# Designing a minibinder against catechol-2,3-dioxygenase

The surface this binder covers is largely helical, with exposed methionine, leucine and aromatic side chains running alongside several acidic ones. It belongs to catechol-2,3-dioxygenase from the Rhizobium/Agrobacterium group, and the sequence shown may be a single domain of that protein.

Target sequence: MKNAERRLVRLEQKAAADVGHISWDWANDPYYLGLPVEKQEQMGLIMEKIRPHLPHNPTAAMMGLSLEELDELEKFYIARFGIEELSRVAQEAKLLPV

Starting binder, 89 residues: SEEEKRLAEIIKKLNEPDLSAEELAELLKELGGIKSPKHAILIQIVAVKKIKKLEKKLKSPDPETRRIAQEAIDVLYEIKEEIEKSFNQ

The two are predicted to dock like this:
């Protein structure tokens, strides 16, 4: 039986799955460190609100955020992971009524 | 890529202001093609935003508005659960 091996495979898949959320070392990420200090402080507070709920309940983590905090989190993920088409869509959604 | 294009369309639809429960249920069928965890997390973020916006409508004095909002919220929770299930397997 290779229980540790199965867990390693799941952790590797989960790490790839969680690069943008659970296991991501966001605080040392060059993108985060390149943000203006005010934005670093804002995003740091958001990510610390999420941290106590992970990995067990990411939905509860996000439900605890305000709409404004969720907007910033969405922009952070889009910008960090380079999805340009989504950057334009997110820009348009910001300009439209919720 | 094709996956990114599909993601963009799902996110665009989720951000539409008057998406019905039926339209949200159609989106649920499209989630099977989302394999990237960063894309799934992004969908979860947007779905939660939609739930919070719809929760304001649960306070409407109009019973029909409250019912429509609750139906849409129920489907949004199904979307989040389906995504979480995909990444816990």
């Amino acid at each position: 039986m290779k229980n540790a091996e199965r867990r390693l495979v799941r952790l590797e898949q989960k790490a790839a799955a969680d690069v943008g959320h659970i296991s991501w070392d966001w605080a040392n990420d060059p993108y985060y460190l390149g943000l203006p200090v005010e934005k670093q402080e804002q995003m740091g507070l958001i990510m610390e609100k999420i941290r106590p709920h992970l990995p067990h309940n990411p939905t509860a983590a996000m439900m605890g955020l305000s709409l404004e905090e969720l907007d910033e989190l969405e922009k952070f993920y889009i910008a960090r992971f380079g999805i340009e088409e989504l950057s334009r869509v997110a820009q348009e959604a910001k300009l439209l009524p919720v | 890529s094709e996956e990114e294009k599909r993601l963009a369309e799902i996110i665009k639809k989720l951000n539409e202001p008057d998406l019905s429960a039926e339209e949200l249920a159609e989106l649920l069928k499209e989630l099977g093609g989302i394999k990237s965890p960063k894309h799934a997390i992004l969908i979860q973020i947007v779905a939660v935003k939609k739930i919070k916006k719809l929760e304001k409508k649960l306070k409407s004095p109009d019973p029909e508005t409250r019912r429509i909002a609750q139906e849409a919220i129920d489907v949004l929770y199904e979307i989040k659960e389906e995504i979480e299930k995909s990444f816990n397997q």

The binder's third helix supplies most of the interface. Its Ile45 lies among target Met62, Leu70, Leu73, Glu74 and Tyr77, while its Lys49 forms salt bridges with target Asp71 and Glu74. On the flanks, the first helix covers target Leu86 and the fourth reaches target Thr59.

All structures here are computer predictions, and every outcome is calculated from the modelled interface rather than measured. Each mutant carries substitutions in the binder and is compared with the current lead, the best design up to that point.

## The third helix and its approach

What happens on changing glutamine 44 to leucine?

Result: Predicted binding is improved, and this mutant becomes the current lead. Gln44 rests against target Met62; Leu44 keeps that contact and adds target Pro58. A nonpolar side chain probably suits these two nonpolar neighbours better than an amide does.

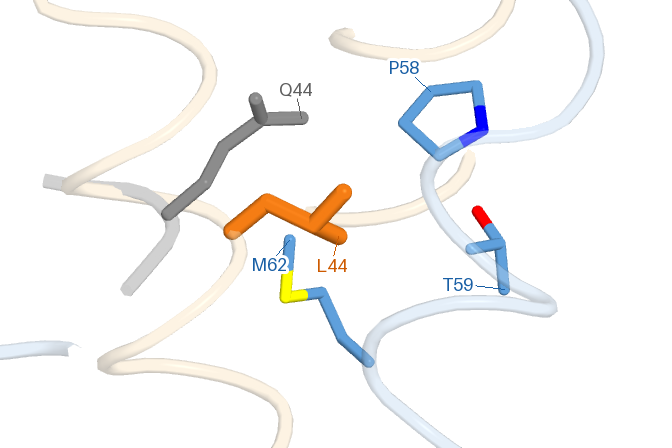
Glutamine 44 to leucine, with the old side chain in gray, the new one in orange, and target Pro58, Thr59 and Met62 in blue. The close-ups each come from a single predicted structure, whose polar contacts are dashed; some don't hold up in repeat predictions, and the text doesn't count them.

How does changing isoleucine 45 to phenylalanine affect the design?

Result: The mutant is predicted to bind more weakly, so Ile45 stays. The ring keeps the same target partners and adds Leu70, but the binder shifts, and its Ile41 and Phe87 leave target His21. The larger side chain may fit only by displacing the helix.

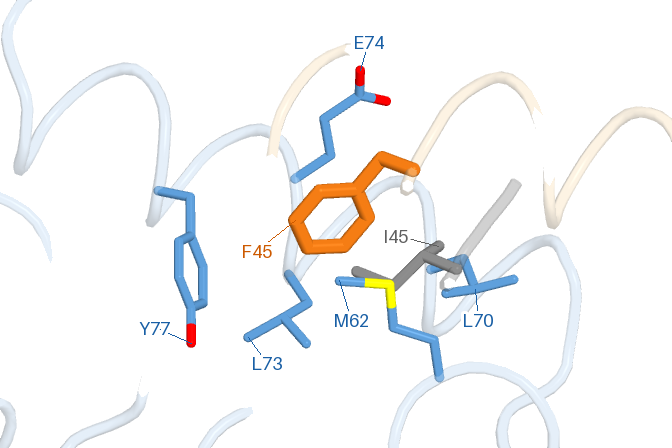
Isoleucine 45 to phenylalanine, among target Met62, Leu70, Leu73, Glu74 and Tyr77.

What follows from changing proline 37 to lysine, at the start of this helix?

Result: Predicted binding is essentially unchanged, and Pro37 is retained. Proline grazes target Ala17, whereas lysine meets target Val19 and forms a backbone-to-backbone hydrogen bond with target Gly20. The binder also moves and gives up contacts with target His21, so gains and losses may cancel.

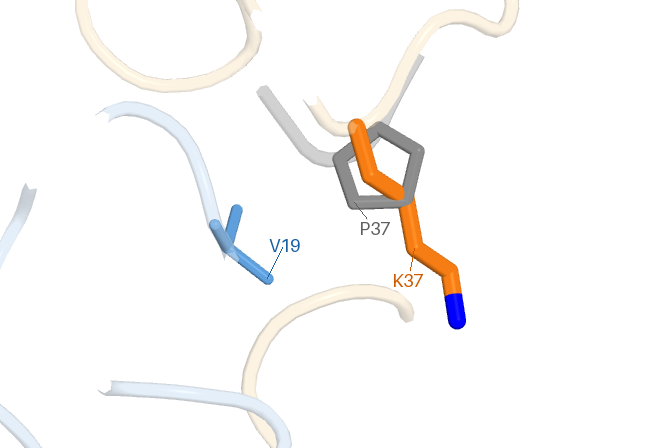
Proline 37 to lysine, beside target Val19.

What about the next position, lysine 38 to glycine?

Result: Predicted affinity is higher, and Gly38 joins Leu44 in the current lead. Lys38 only brushes target Phe81, and glycine has little contact of its own. However, binder His39 now lies against Phe81 and hydrogen-bonds to its backbone. Removing a long side chain plausibly lets its neighbour settle onto the target.

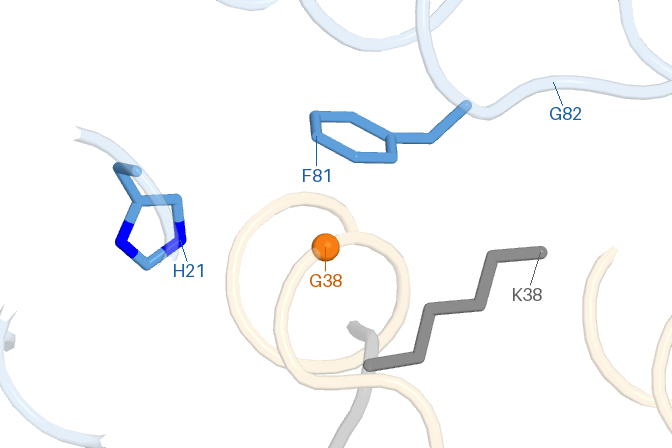
Lysine 38 to glycine, near target His21, Phe81 and Gly82.

How does the interface respond to changing valine 48 to leucine?

Result: Predicted binding is reduced, and Val48 remains. Valine already touches target Met62 and Met63, and leucine extends to Thr59 as well. The contacts alone do not explain the loss, though the space may suit the shorter side chain.

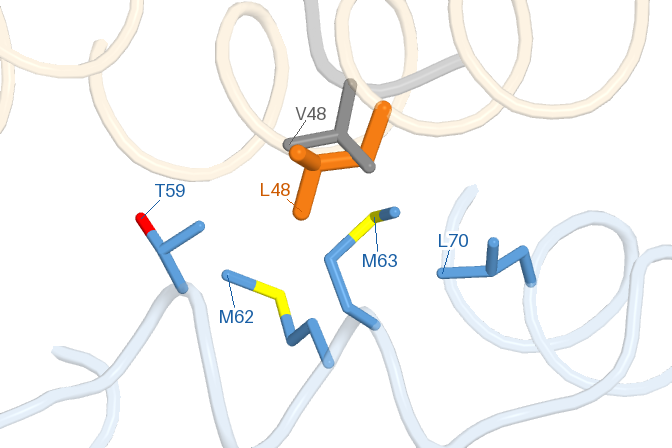
Valine 48 to leucine, with target Thr59, Met62, Met63 and Leu70.

## The binder's ends

What is the effect of changing asparagine 88 to glutamine?

Result: Predicted affinity stays about the same, and the substitution is not kept. Neither side chain makes a lasting target contact from this terminal loop, which probably explains the indifference.

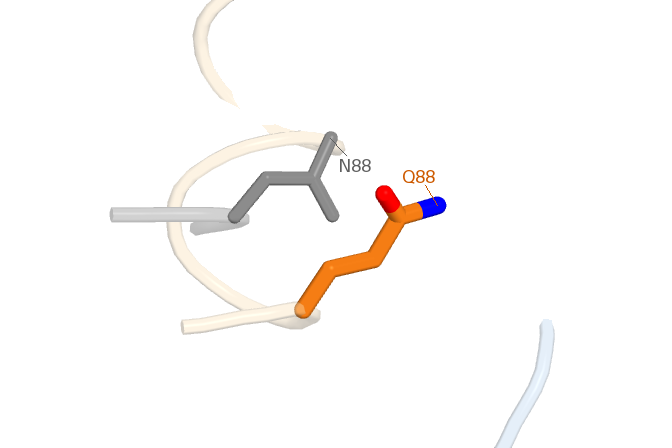
Asparagine 88 to glutamine, with no target residue near enough to draw.

What happens when glutamate 4 to arginine is combined with phenylalanine 87 to serine?

Result: Predicted binding is greatly reduced, and both are discarded. In the first helix, Glu4 rests on target Ile83, whereas arginine only skims that area. In the fourth, Ser87 loses the ring's contacts with target His21 and Pro58. The binder shifts, and its His39 leaves target Phe81. Lost aromatic packing may contribute, but neither substitution is tested alone.

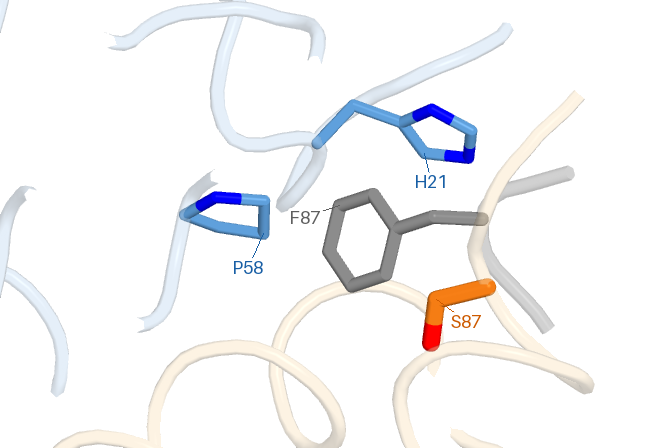
Phenylalanine 87 to serine, beside target His21 and Pro58.

## The acidic patch and the nonpolar face

What does changing lysine 49 to asparagine do?

Result: Predicted affinity is lower, so Lys49 stays. Lysine lays its carbon chain across target Leu67 and Leu70 and pairs its charge with Asp71 and Glu74. The shorter, neutral asparagine keeps Leu70 and hydrogen-bonds to Asp71, which seems a poor exchange for the salt bridges.

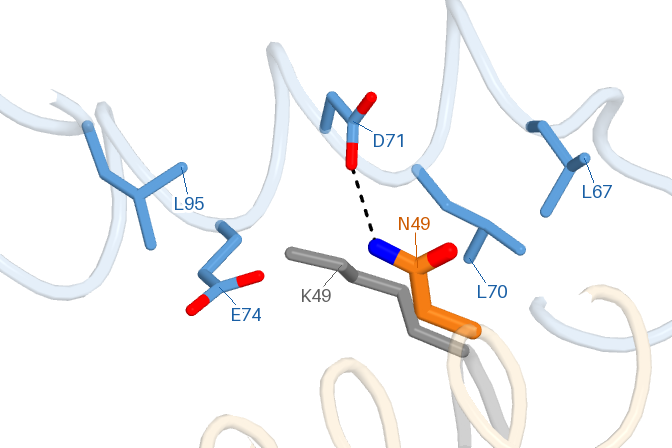
Lysine 49 to asparagine, with target Leu67, Leu70, Asp71 and Glu74.

How does isoleucine 45 to leucine fare together with lysine 49 to phenylalanine?

Result: This mutant is predicted to bind far more weakly and is set aside. Leu45 keeps most of isoleucine's partners but loses target Leu70. Phe49 touches target Leu67, Leu70 and Lys94 but cannot form salt bridges. The binder repositions, separating its His39 from target Phe81. The missing charge is a likely factor, although the two effects cannot be separated.

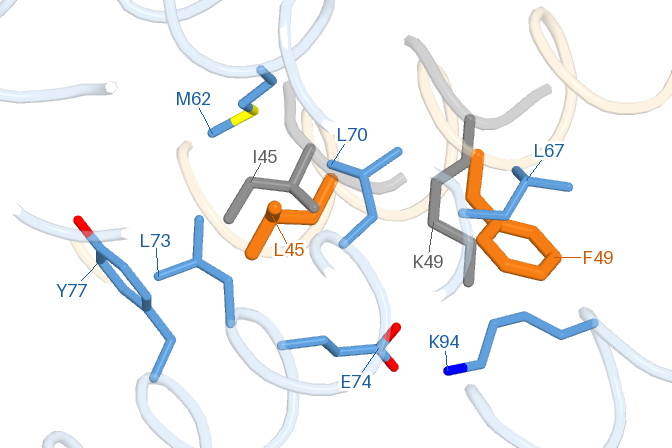
Isoleucine 45 to leucine and lysine 49 to phenylalanine, with target Met62, Leu67, Leu70, Leu73, Glu74, Tyr77 and Lys94.

What comes of pairing glutamate 4 to histidine with leucine 44 to proline?

Result: Predicted affinity is much lower, and neither is adopted. His4 maintains the contact with target Ile83, while Pro44 keeps target Pro58 but loses Met62. The binder shifts, and its His39 again parts from target Phe81. Proline lacks the backbone hydrogen used in helical hydrogen bonds and may distort the third helix, though His4 could also contribute.

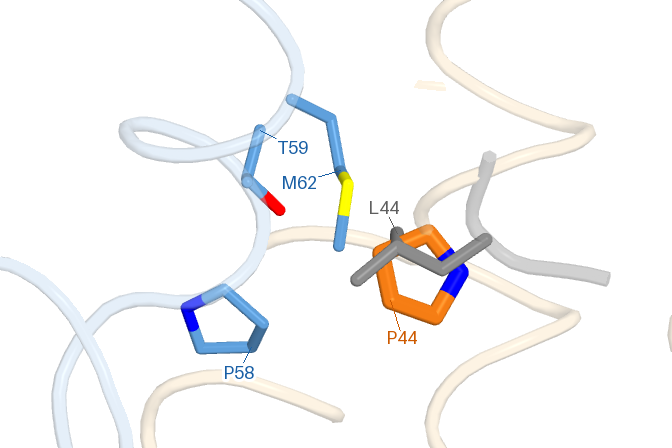
Leucine 44 to proline, with the old binder overlaid on the new pose, near target Pro58, Thr59 and Met62.

What happens on changing histidine 39 to asparagine?

Result: Predicted binding is reduced, so His39 is kept. Histidine both lies against target Phe81 and bonds to its backbone; asparagine holds no stable target contact. The ring appears to offer reach and surface that a small amide lacks.

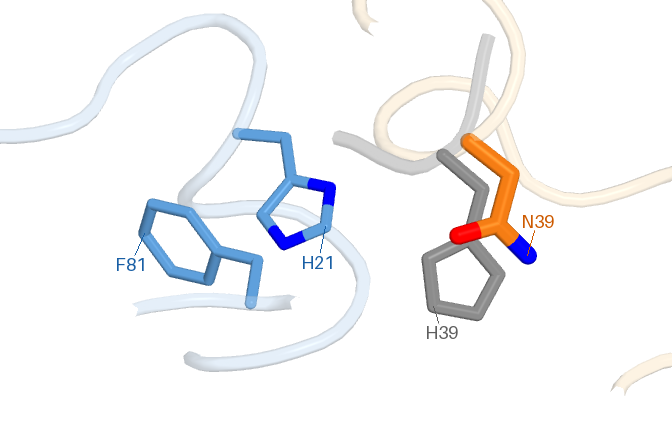
Histidine 39 to asparagine, near target His21 and Phe81.

How does changing lysine 49 to arginine turn out?

Result: The mutant is predicted to bind more weakly, and the current lead stands. Arginine preserves the contacts with target Leu67 and Leu70 and the salt bridges to Asp71 and Glu74. These contacts leave the difference unexplained, but positive charge alone is apparently not enough.

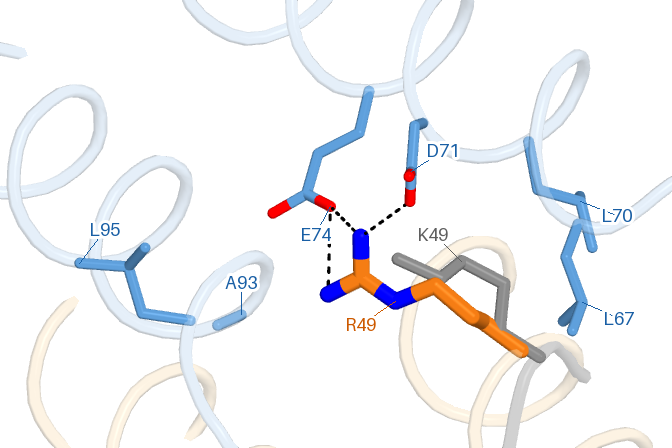
Lysine 49 to arginine, with target Leu67, Leu70, Asp71 and Glu74.

## The flanking helices and the centre

What follows from asparagine 15 to histidine together with lysine 80 to leucine?

Result: The mutant is predicted to bind more tightly, and both substitutions enter the current lead. In the first helix, Asn15 scarcely reaches target Glu74, whereas His15 hydrogen-bonds to it and touches target Ala93. In the fourth, Leu80 trades lysine's packing against target Thr59 for glancing contact with Thr59 and Met63. Binder Leu7 and Leu42 gain target Phe81, although binder His39 loses its hydrogen bond there. The His15 contacts offer a plausible explanation, but the credit belongs to the pair.

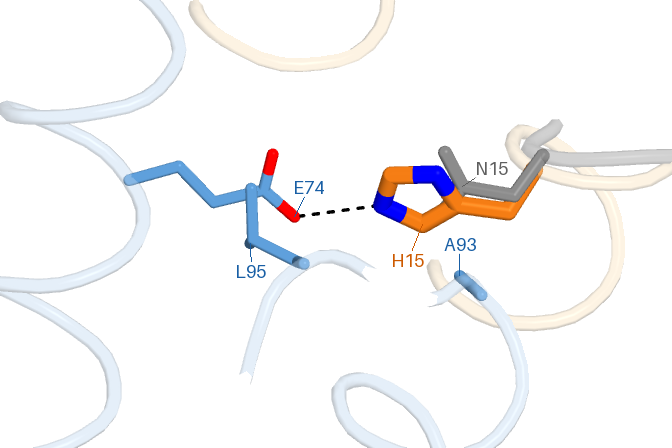
Asparagine 15 to histidine, near target Glu74, Ala93 and Leu95.

What is the effect of changing leucine 44 to tryptophan?

Result: Predicted binding is sharply reduced, so Leu44 stays. Tryptophan adds target Thr59 to Pro58 and Met62, but binder Leu7 and Leu42 lose target Phe81, and Leu42 also loses target Leu86. The bulky ring may disturb packing farther along the interface.

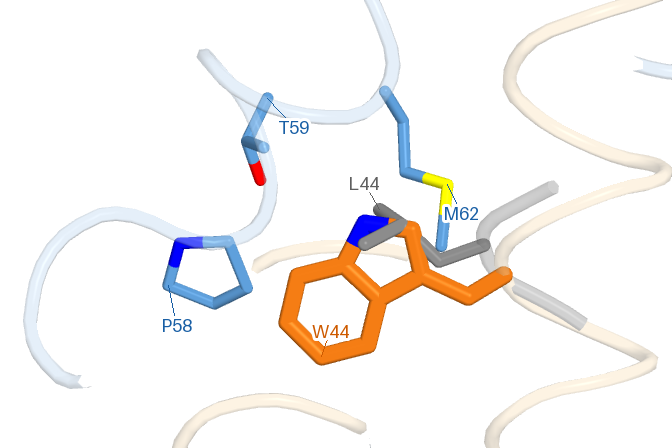
Leucine 44 to tryptophan, beside target Pro58, Thr59 and Met62.

What about leucine 44 to isoleucine with leucine 80 to methionine?

Result: Predicted binding is effectively unchanged, and the current lead keeps both leucines. Like leucine, Ile44 touches target Pro58 and Met62, while Met80 makes firmer contact with target Thr59. Similar nonpolar side chains seem tolerated, at least in combination.

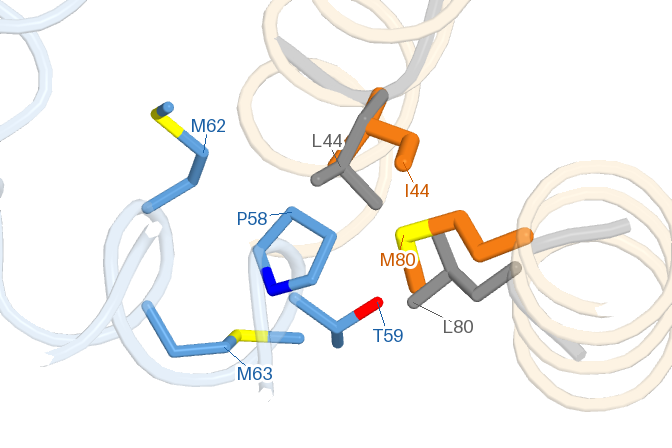
Leucine 44 to isoleucine and leucine 80 to methionine, with target Pro58, Thr59, Met62 and Met63.

How does isoleucine 45 to phenylalanine behave in the current lead?

Result: Predicted affinity is far lower, and Ile45 is retained. Both side chains touch target Met62, Leu73, Glu74 and Tyr77, but the binder moves, its Glu4 leaving target Ile83 and its Leu7 leaving target Phe81. As before, the ring seems to be accommodated at the expense of contacts elsewhere.

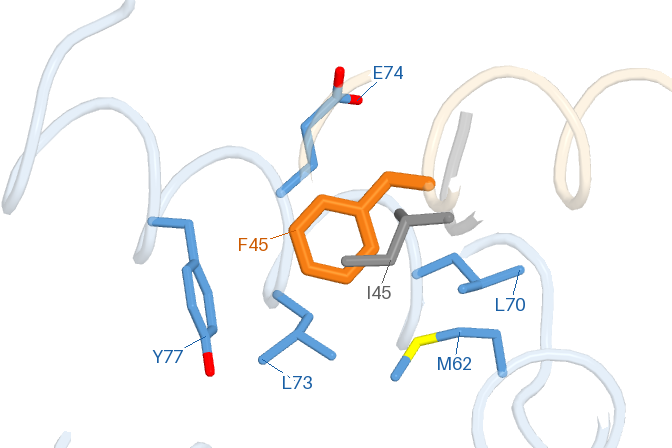
Isoleucine 45 to phenylalanine, with target Met62, Leu70, Leu73, Glu74 and Tyr77.

## The whole interface

The best design combines asparagine 15 to histidine, lysine 38 to glycine, glutamine 44 to leucine and lysine 80 to leucine. It is predicted to bind far more tightly than the starting binder, and its interface is modelled with confidence.

Final binder: SEEEKRLAEIIKKLHEPDLSAEELAELLKELGGIKSPGHAILILIVAVKKIKKLEKKLKSPDPETRRIAQEAIDVLYEILEEIEKSFNQ

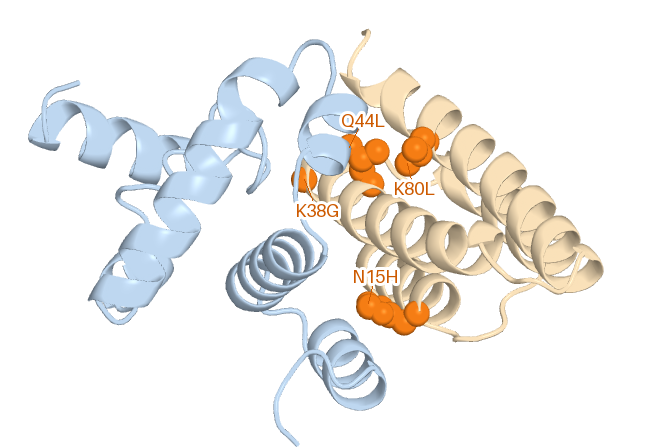
The final complex, with the target in pale blue, the binder in pale orange, and side chains that differ from the start as orange spheres.

The predictions favor a binder whose third helix presents moderately sized nonpolar side chains around target Met62: leucine (or perhaps isoleucine) at 44, isoleucine at 45 and valine at 48. At binder position 49 they favor lysine, which spans target Leu67 and Leu70 to reach Asp71 and Glu74. Near target Phe81, they prefer binder Gly38 followed by His39. On the binder's flanks, they support His15 with Leu80 and retaining Phe87, though this evidence comes only from paired substitutions.

The changes to avoid, according to the predictions, are large aromatic rings at binder positions 44 and 45, extra bulk at 48, replacement of Lys49 even by arginine, and probably proline in the middle of the third helix. The modelled target prefers side chains that fit their own site while leaving the surrounding contacts in place.